# Mutating a minibinder against the ELMO domain of Dictyostelium discoideum ELMO domain-containing protein A

Target ELMO domain: EHDALLMKLWSLTYPGVKLESRVSEQWKQMGFQGTDPCTDFRAMGIWGLDNLIYFAQNYNEKFRKIVNSQIDRKEREYPTATAGIVLTFELYNSIFKMGTPNLNPYNSTTSNTTSNTTSTTNIDDLPFFPLFFSHPHAFEEVYCTTFQILDSTWDDMNGTYMHFQKIMSSVKNLIITAL

Starting 69-residue minibinder: MKKTEIQIALEEFKKNPDDKSAAEKLIQALVRARKSGKDNTDDPEAAFQYLLHALRHFSEKELKKLLNQ

The site was a largely helical surface. At one end, binder helix 3 set F48 against target F128, L131, A138, V142 and L179, while R34 reached over from helix 2. At the other, helix 4 lay along target I149, T153, V171, L174 and A178. Below, residues numbered above 69 are the target's, and the rest are the binder's unless marked otherwise.

All structures and binding effects here are computational estimates, untested by experiment.

## R34→K/P44→Y

R34 touched P127 and hydrogen-bonded to the backbone of T177, A178 and L179, while P44 grazed F128 and L131. Computed binding fell sharply when both were replaced. The variant could not be placed reliably, leaving the cause unclear, and the start remained the working design.

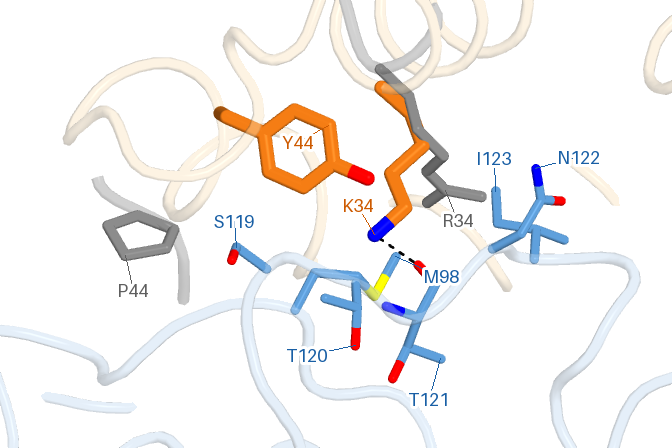
R34→K/P44→Y near target N122 and I123, with the old binder overlaid on the new pose (old side chains gray, new orange, target blue). Dashes in these pictures mark polar contacts in a single prediction; the description keeps to bonds found in a majority of the models.

## E45→S/L55→W

On helix 3, E45 hydrogen-bonded to H135 and L55 rested on A178. This variant ranked far lower and was dropped. Tryptophan may have been too bulky, but without a dependable pose neither mutation could be blamed.

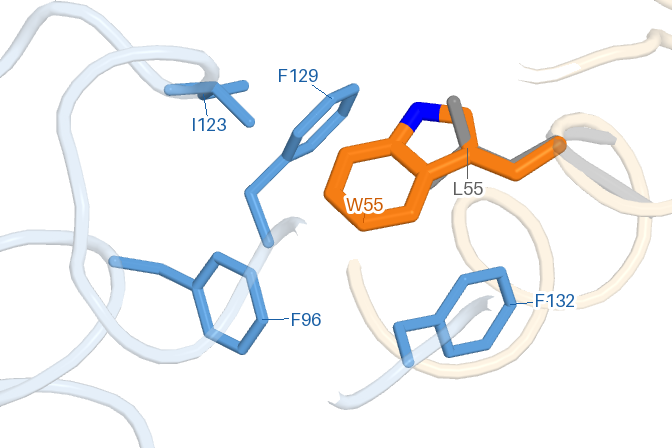
L55→W near target F96, F129 and F132, with the old binder overlaid on the new pose.

## R34→K/P44→Y/E60→Y

The first pair returned with a mutation of E60, which lay against T153, V171 and L174 and hydrogen-bonded to S170. The variant ranked about level with the start and was not kept. K34 and Y44 made no lasting contacts, but Y60 extended to M157. Tyrosine, the sole difference from the first variant, thus offset a large predicted loss, probably by covering this mostly nonpolar patch better.

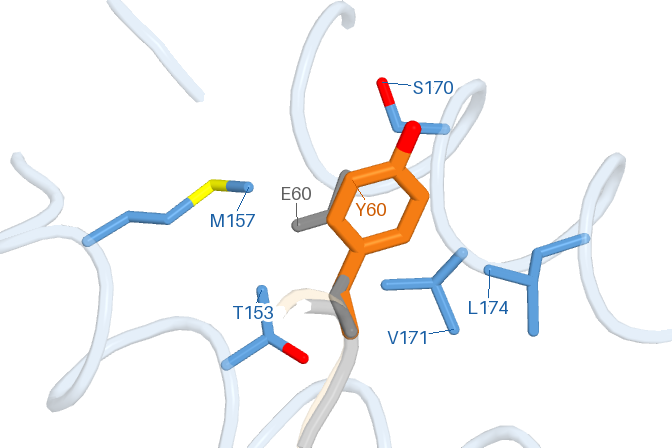
E60→Y among target T153, M157 and L174.

## H53→R/E60→L

H53 only brushed target Y59, and E60 held its charge beside V171 and L174. Computed binding went up, making this the working design. R53 found no steady partner, while L60 filled the glutamate's place without its hydrogen bonds. A better hydrophobic match is the likelier explanation, though the mutations were not separated.

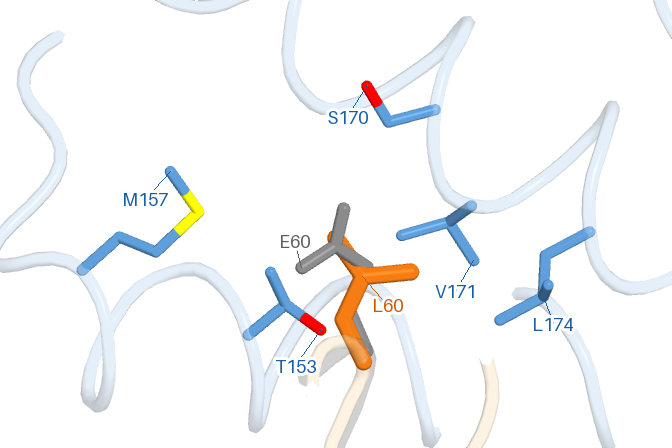
E60→L beside target T153, V171 and L174.

## R56→S/L67→W

R56 lay along T145 and Q148, and L67 against L174 and A178. The pair proved slightly superior by the score and was carried forward. S56 kept both neighbors, W67 touched T177 and A178, and L52 gained a backbone hydrogen bond to T145. A shorter residue at 56 may have let helix 3 settle closer.

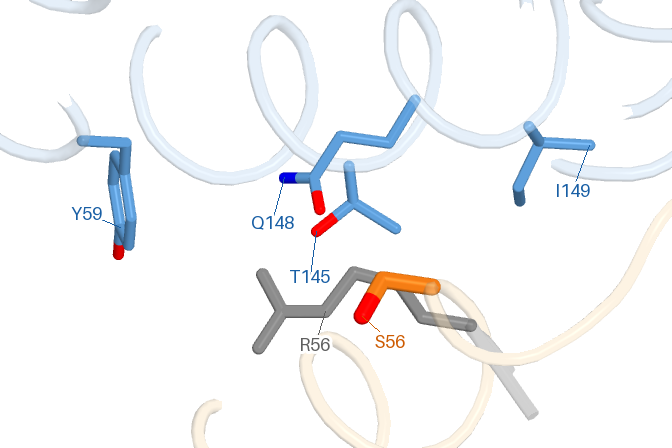
R56→S beside target T145 and Q148.

## E45→W/L55→M

By now E45 only skimmed L131, and L55 sat loosely near T145, I149, I175 and A178. The mutations were predicted to be harmless, no more, and were not kept. W45 met L131, H135 and A138, and M55 packed more fully. Contacts lost by R34 and W67 may have cancelled those gains.

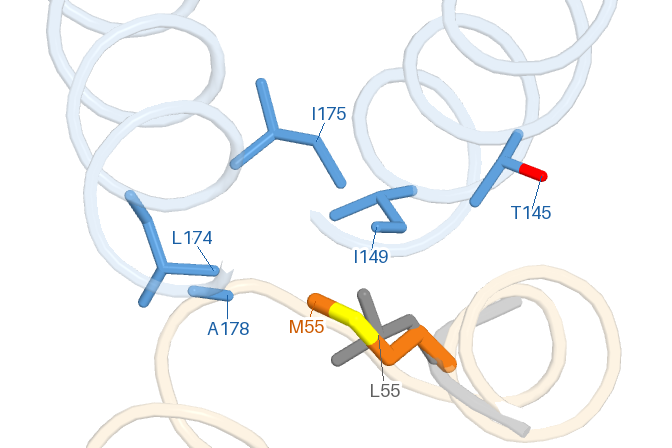
L55→M among target I149, I175 and A178.

## E45→A/L51→Y/L60→Y

E45 was scarcely engaged, L51 touched F128, and L60 covered T153, S170, V171 and L174. This combination ranked higher and became the working design. Y51 hydrogen-bonded to the A178 backbone, Y60 added M157, and A45 stayed peripheral. Either tyrosine could have helped, one through its hydroxyl and the other through its broad ring.

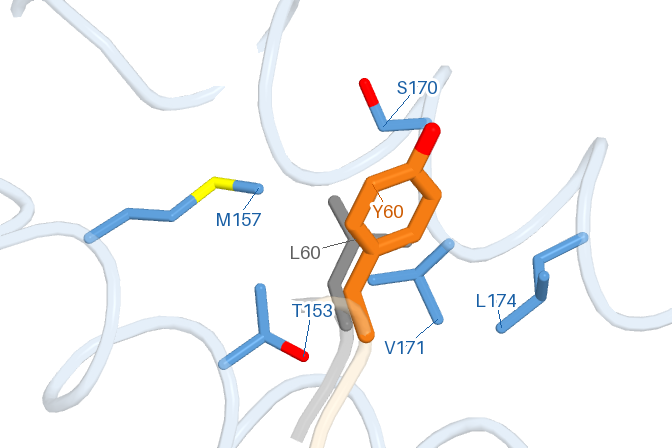
L60→Y among target T153, M157 and L174.

## A47→Y/S59→H/W67→G

A47 touched F128, loop residue S59 hydrogen-bonded to D156, and W67 leaned on A178. Computed binding hardly moved, so the working design stood. H59 kept the bond and added T153, whereas Y47 and G67 had no stable contacts. Either the tryptophan contributed little or gains elsewhere masked its loss.

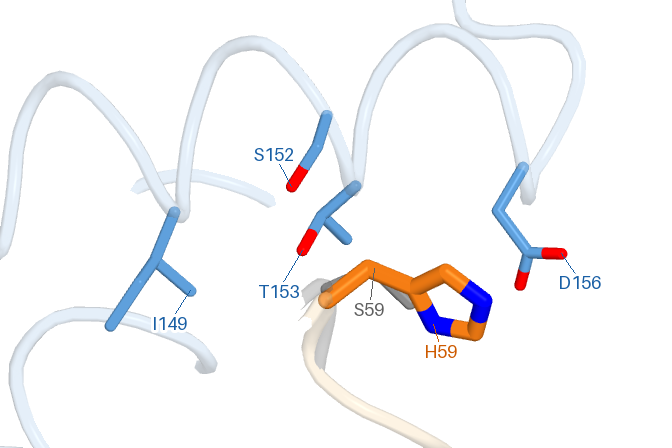
S59→H near target S152, T153 and D156.

## S56→T/W67→L

S56 sat against T145 and Q148, while W67 reached only A178. These mutations were predicted to be helpful and joined the working design. T56 kept the same partners, and L67 regained L174. Threonine's extra methyl may have improved the fit, as may leucine's more compact shape.

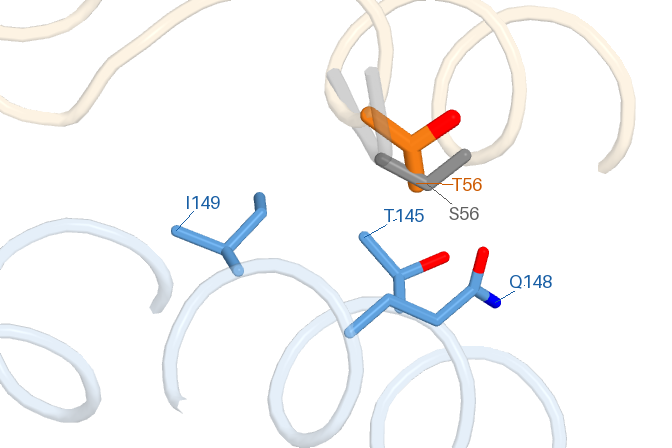
S56→T beside target T145, Q148 and I149.

## Y51→S/R53→V

Y51 hydrogen-bonded to the A178 backbone, and R53 lightly touched target Y59 and T145. The ranking was essentially unchanged, and neither mutation was retained. S51 contacted F128 and V53 met target Y59, suggesting that the tyrosine's bond was dispensable or compensated.

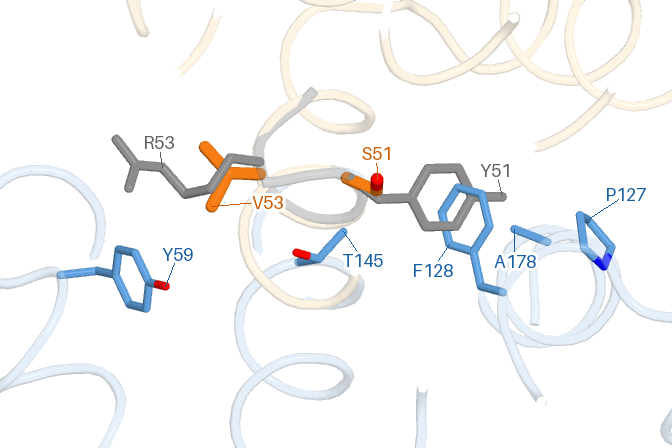
Y51→S/R53→V near target Y59, F128 and A178.

## R34→K/Y60→F

R34 now ran along D125, L126 and P127, while Y60 spanned T153, M157, S170, V171 and L174. The variant roughly tied with the working design, which stayed. K34 hydrogen-bonded to the P127 backbone. F60 preserved all the tyrosine's contacts, so the ring probably mattered more than the hydroxyl.

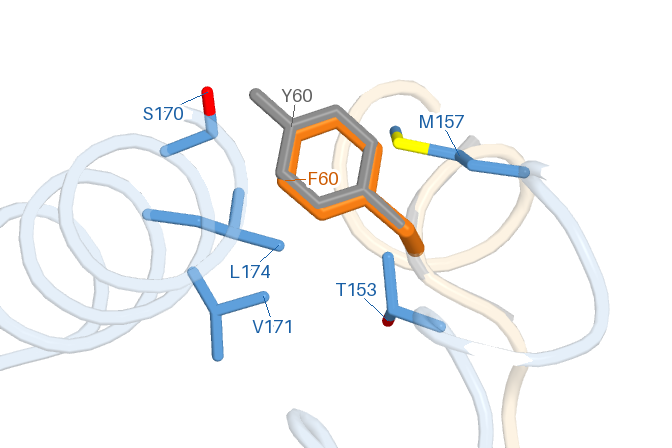
Y60→F among target M157, V171 and L174.

## R34→K/T56→S

Here R34, on the D125–P127 stretch, changed together with T56, which faced T145 and Q148. Computed binding went down, and the pair was discarded. K34 touched only P127, S56 kept its neighbors, and P44 and A45 lost contacts with S134. Since lysine had just been tolerated, suspicion fell on the missing methyl, although the backgrounds differed.

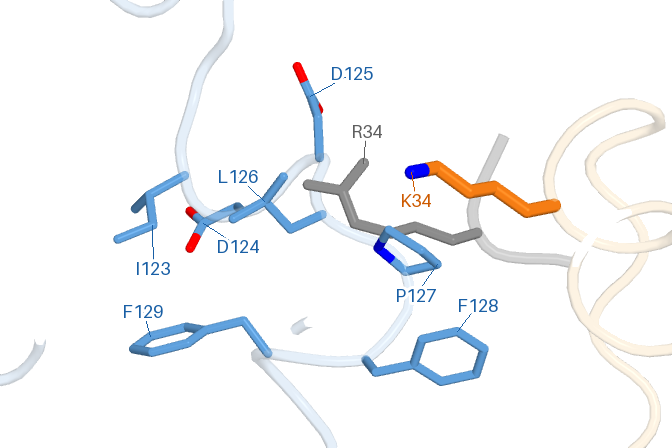
R34→K beside target D125, L126 and P127.

## R34→Y/A45→N

R34 lay on that same stretch, and A45 touched H135 while its backbone bonded to S134. The result was inferior by the score and was set aside. Y34 reached the N122 backbone, N45 lost the S134 bond, and F48 left L131 and V142. Helix 3 may have been less well seated.

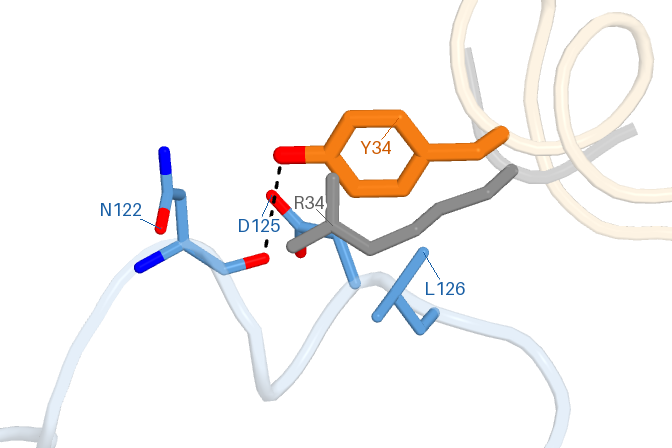
R34→Y near target N122, D125 and L126, with the old binder overlaid on the new pose.

## R53→D/Y60→E

R53 was marginal to the interface, whereas Y60 covered the patch around M157. Introducing two acids was predicted to be harmful, and neither was kept. D53 had no consistent partner, and E60 regained the S170 hydrogen bond but lost M157. That bond probably could not repay placing a charge against nonpolar side chains.

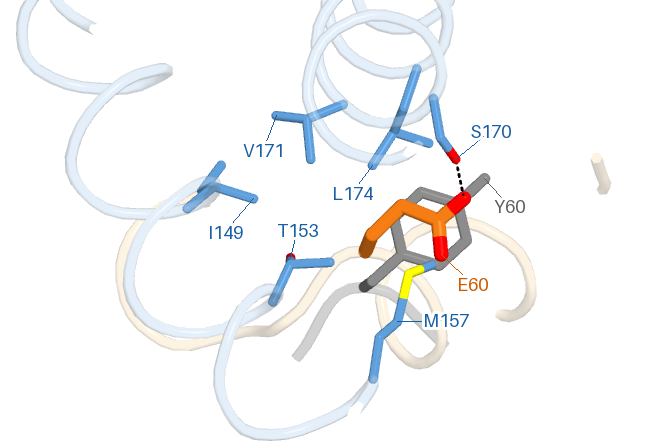
Y60→E among target M157, S170 and L174.

## R34→Y/L52→T

R34 contacted D125 through P127, and L52 nestled against E141, V142 and T145. Computed binding held about steady, leaving the working design in place. T52 retained only the backbone bond to T145. Y34 this time lay on P127 and F128, perhaps making up for the lost packing.

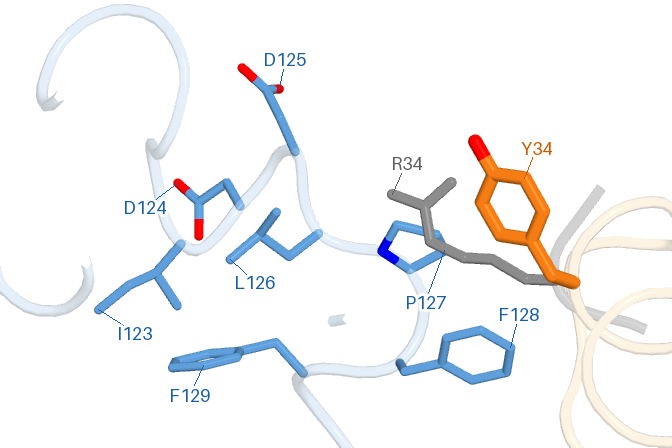
R34→Y beside target P127 and F128.

## L52→T/L63→M

The same mutation of L52, on E141, V142 and T145, was paired with one at L63, which touched I149 and L174. This variant ranked lower and was not adopted. T52 again shed the leucine's packing, and M63's added contact with I175 apparently did not compensate.

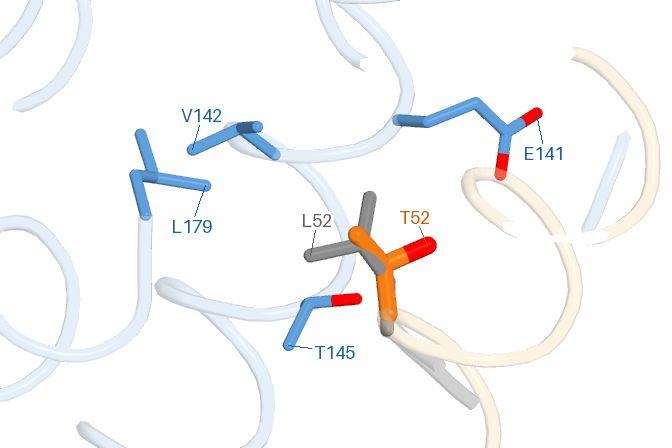
L52→T beside target E141, V142 and T145.

## P44→T/S59→K

P44 sat against S134, and S59 now scarcely reached D156. By the score the variant was inferior, so it too was dropped. K59 formed a salt bridge with D156, but T44 moved to F128 and A45 lost its S134 bond. Disturbing the start of helix 3 may have outweighed the new charge pair.

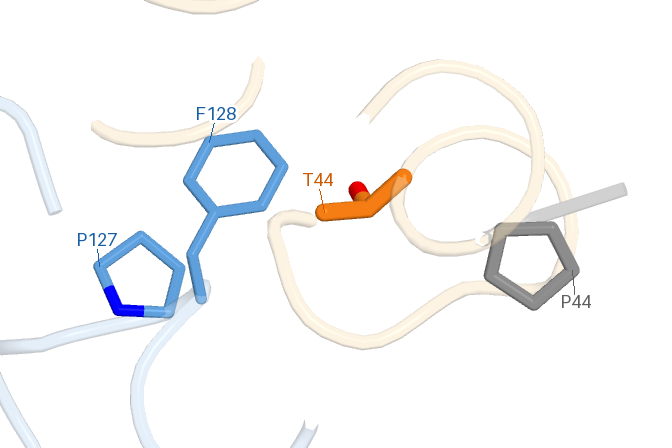
P44→T near target P127 and F128, with the old binder overlaid on the new pose.

## P44→Y/Y60→A

P44 contacted S134 at one end of the site, and Y60 covered the M157 patch at the other. Computed binding declined, and the working design stood. The binder shifted, with Y44 making no steady contact and A60 reaching only T153. Losing the ring was a plausible cause, though Y44 may have shared the blame.

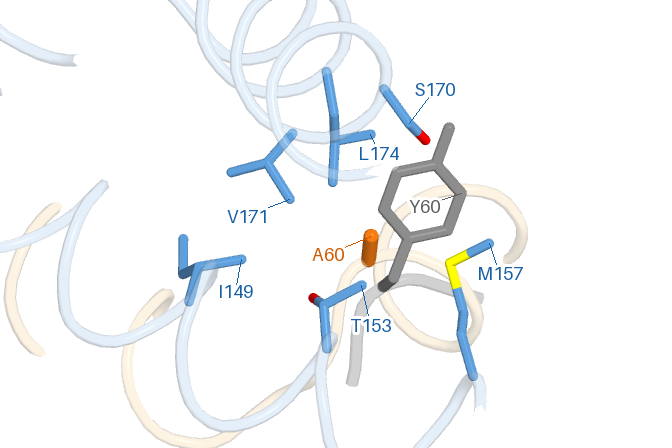
Y60→A among target T153, M157 and L174.

## The final design and what the target wants

The best design overall differed from the start by E45→A/L51→Y/H53→R/R56→T/E60→Y. It ranked far higher, with a confidently modeled interface.

Final sequence: MKKTEIQIALEEFKKNPDDKSAAEKLIQALVRARKSGKDNTDDPAAAFQYYLRALTHFSYKELKKLLNQ

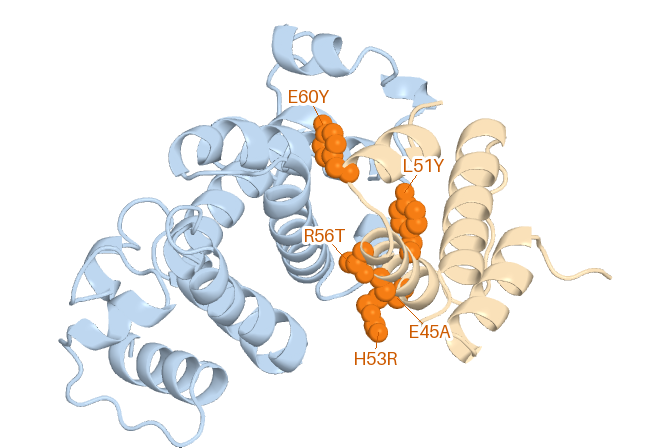
The final complex, with the target pale blue, the binder pale orange and side chains that differ from the start as orange spheres.

The predictions favor a largely hydrophobic face across binder helices 3 and 4. The clearest preference is for an aromatic ring at 60, tyrosine or phenylalanine, spanning target T153, M157, V171 and L174. F48 occupies the nonpolar patch at the other end, though it was never varied. Leucines at 52, 63 and 67 supply further packing, and compact threonine appears to suit 56. Proline at 44 and alanine at 45 fit beside target S134, while positions 34, 51 and 53 tolerate changes in some combinations.

The predictions argue against an acidic or tiny residue at 60 and, less firmly, against replacing P44, shortening L52 or putting tryptophan at 55. An added hydrogen bond or salt bridge did not reliably raise computed binding when packing was lost elsewhere.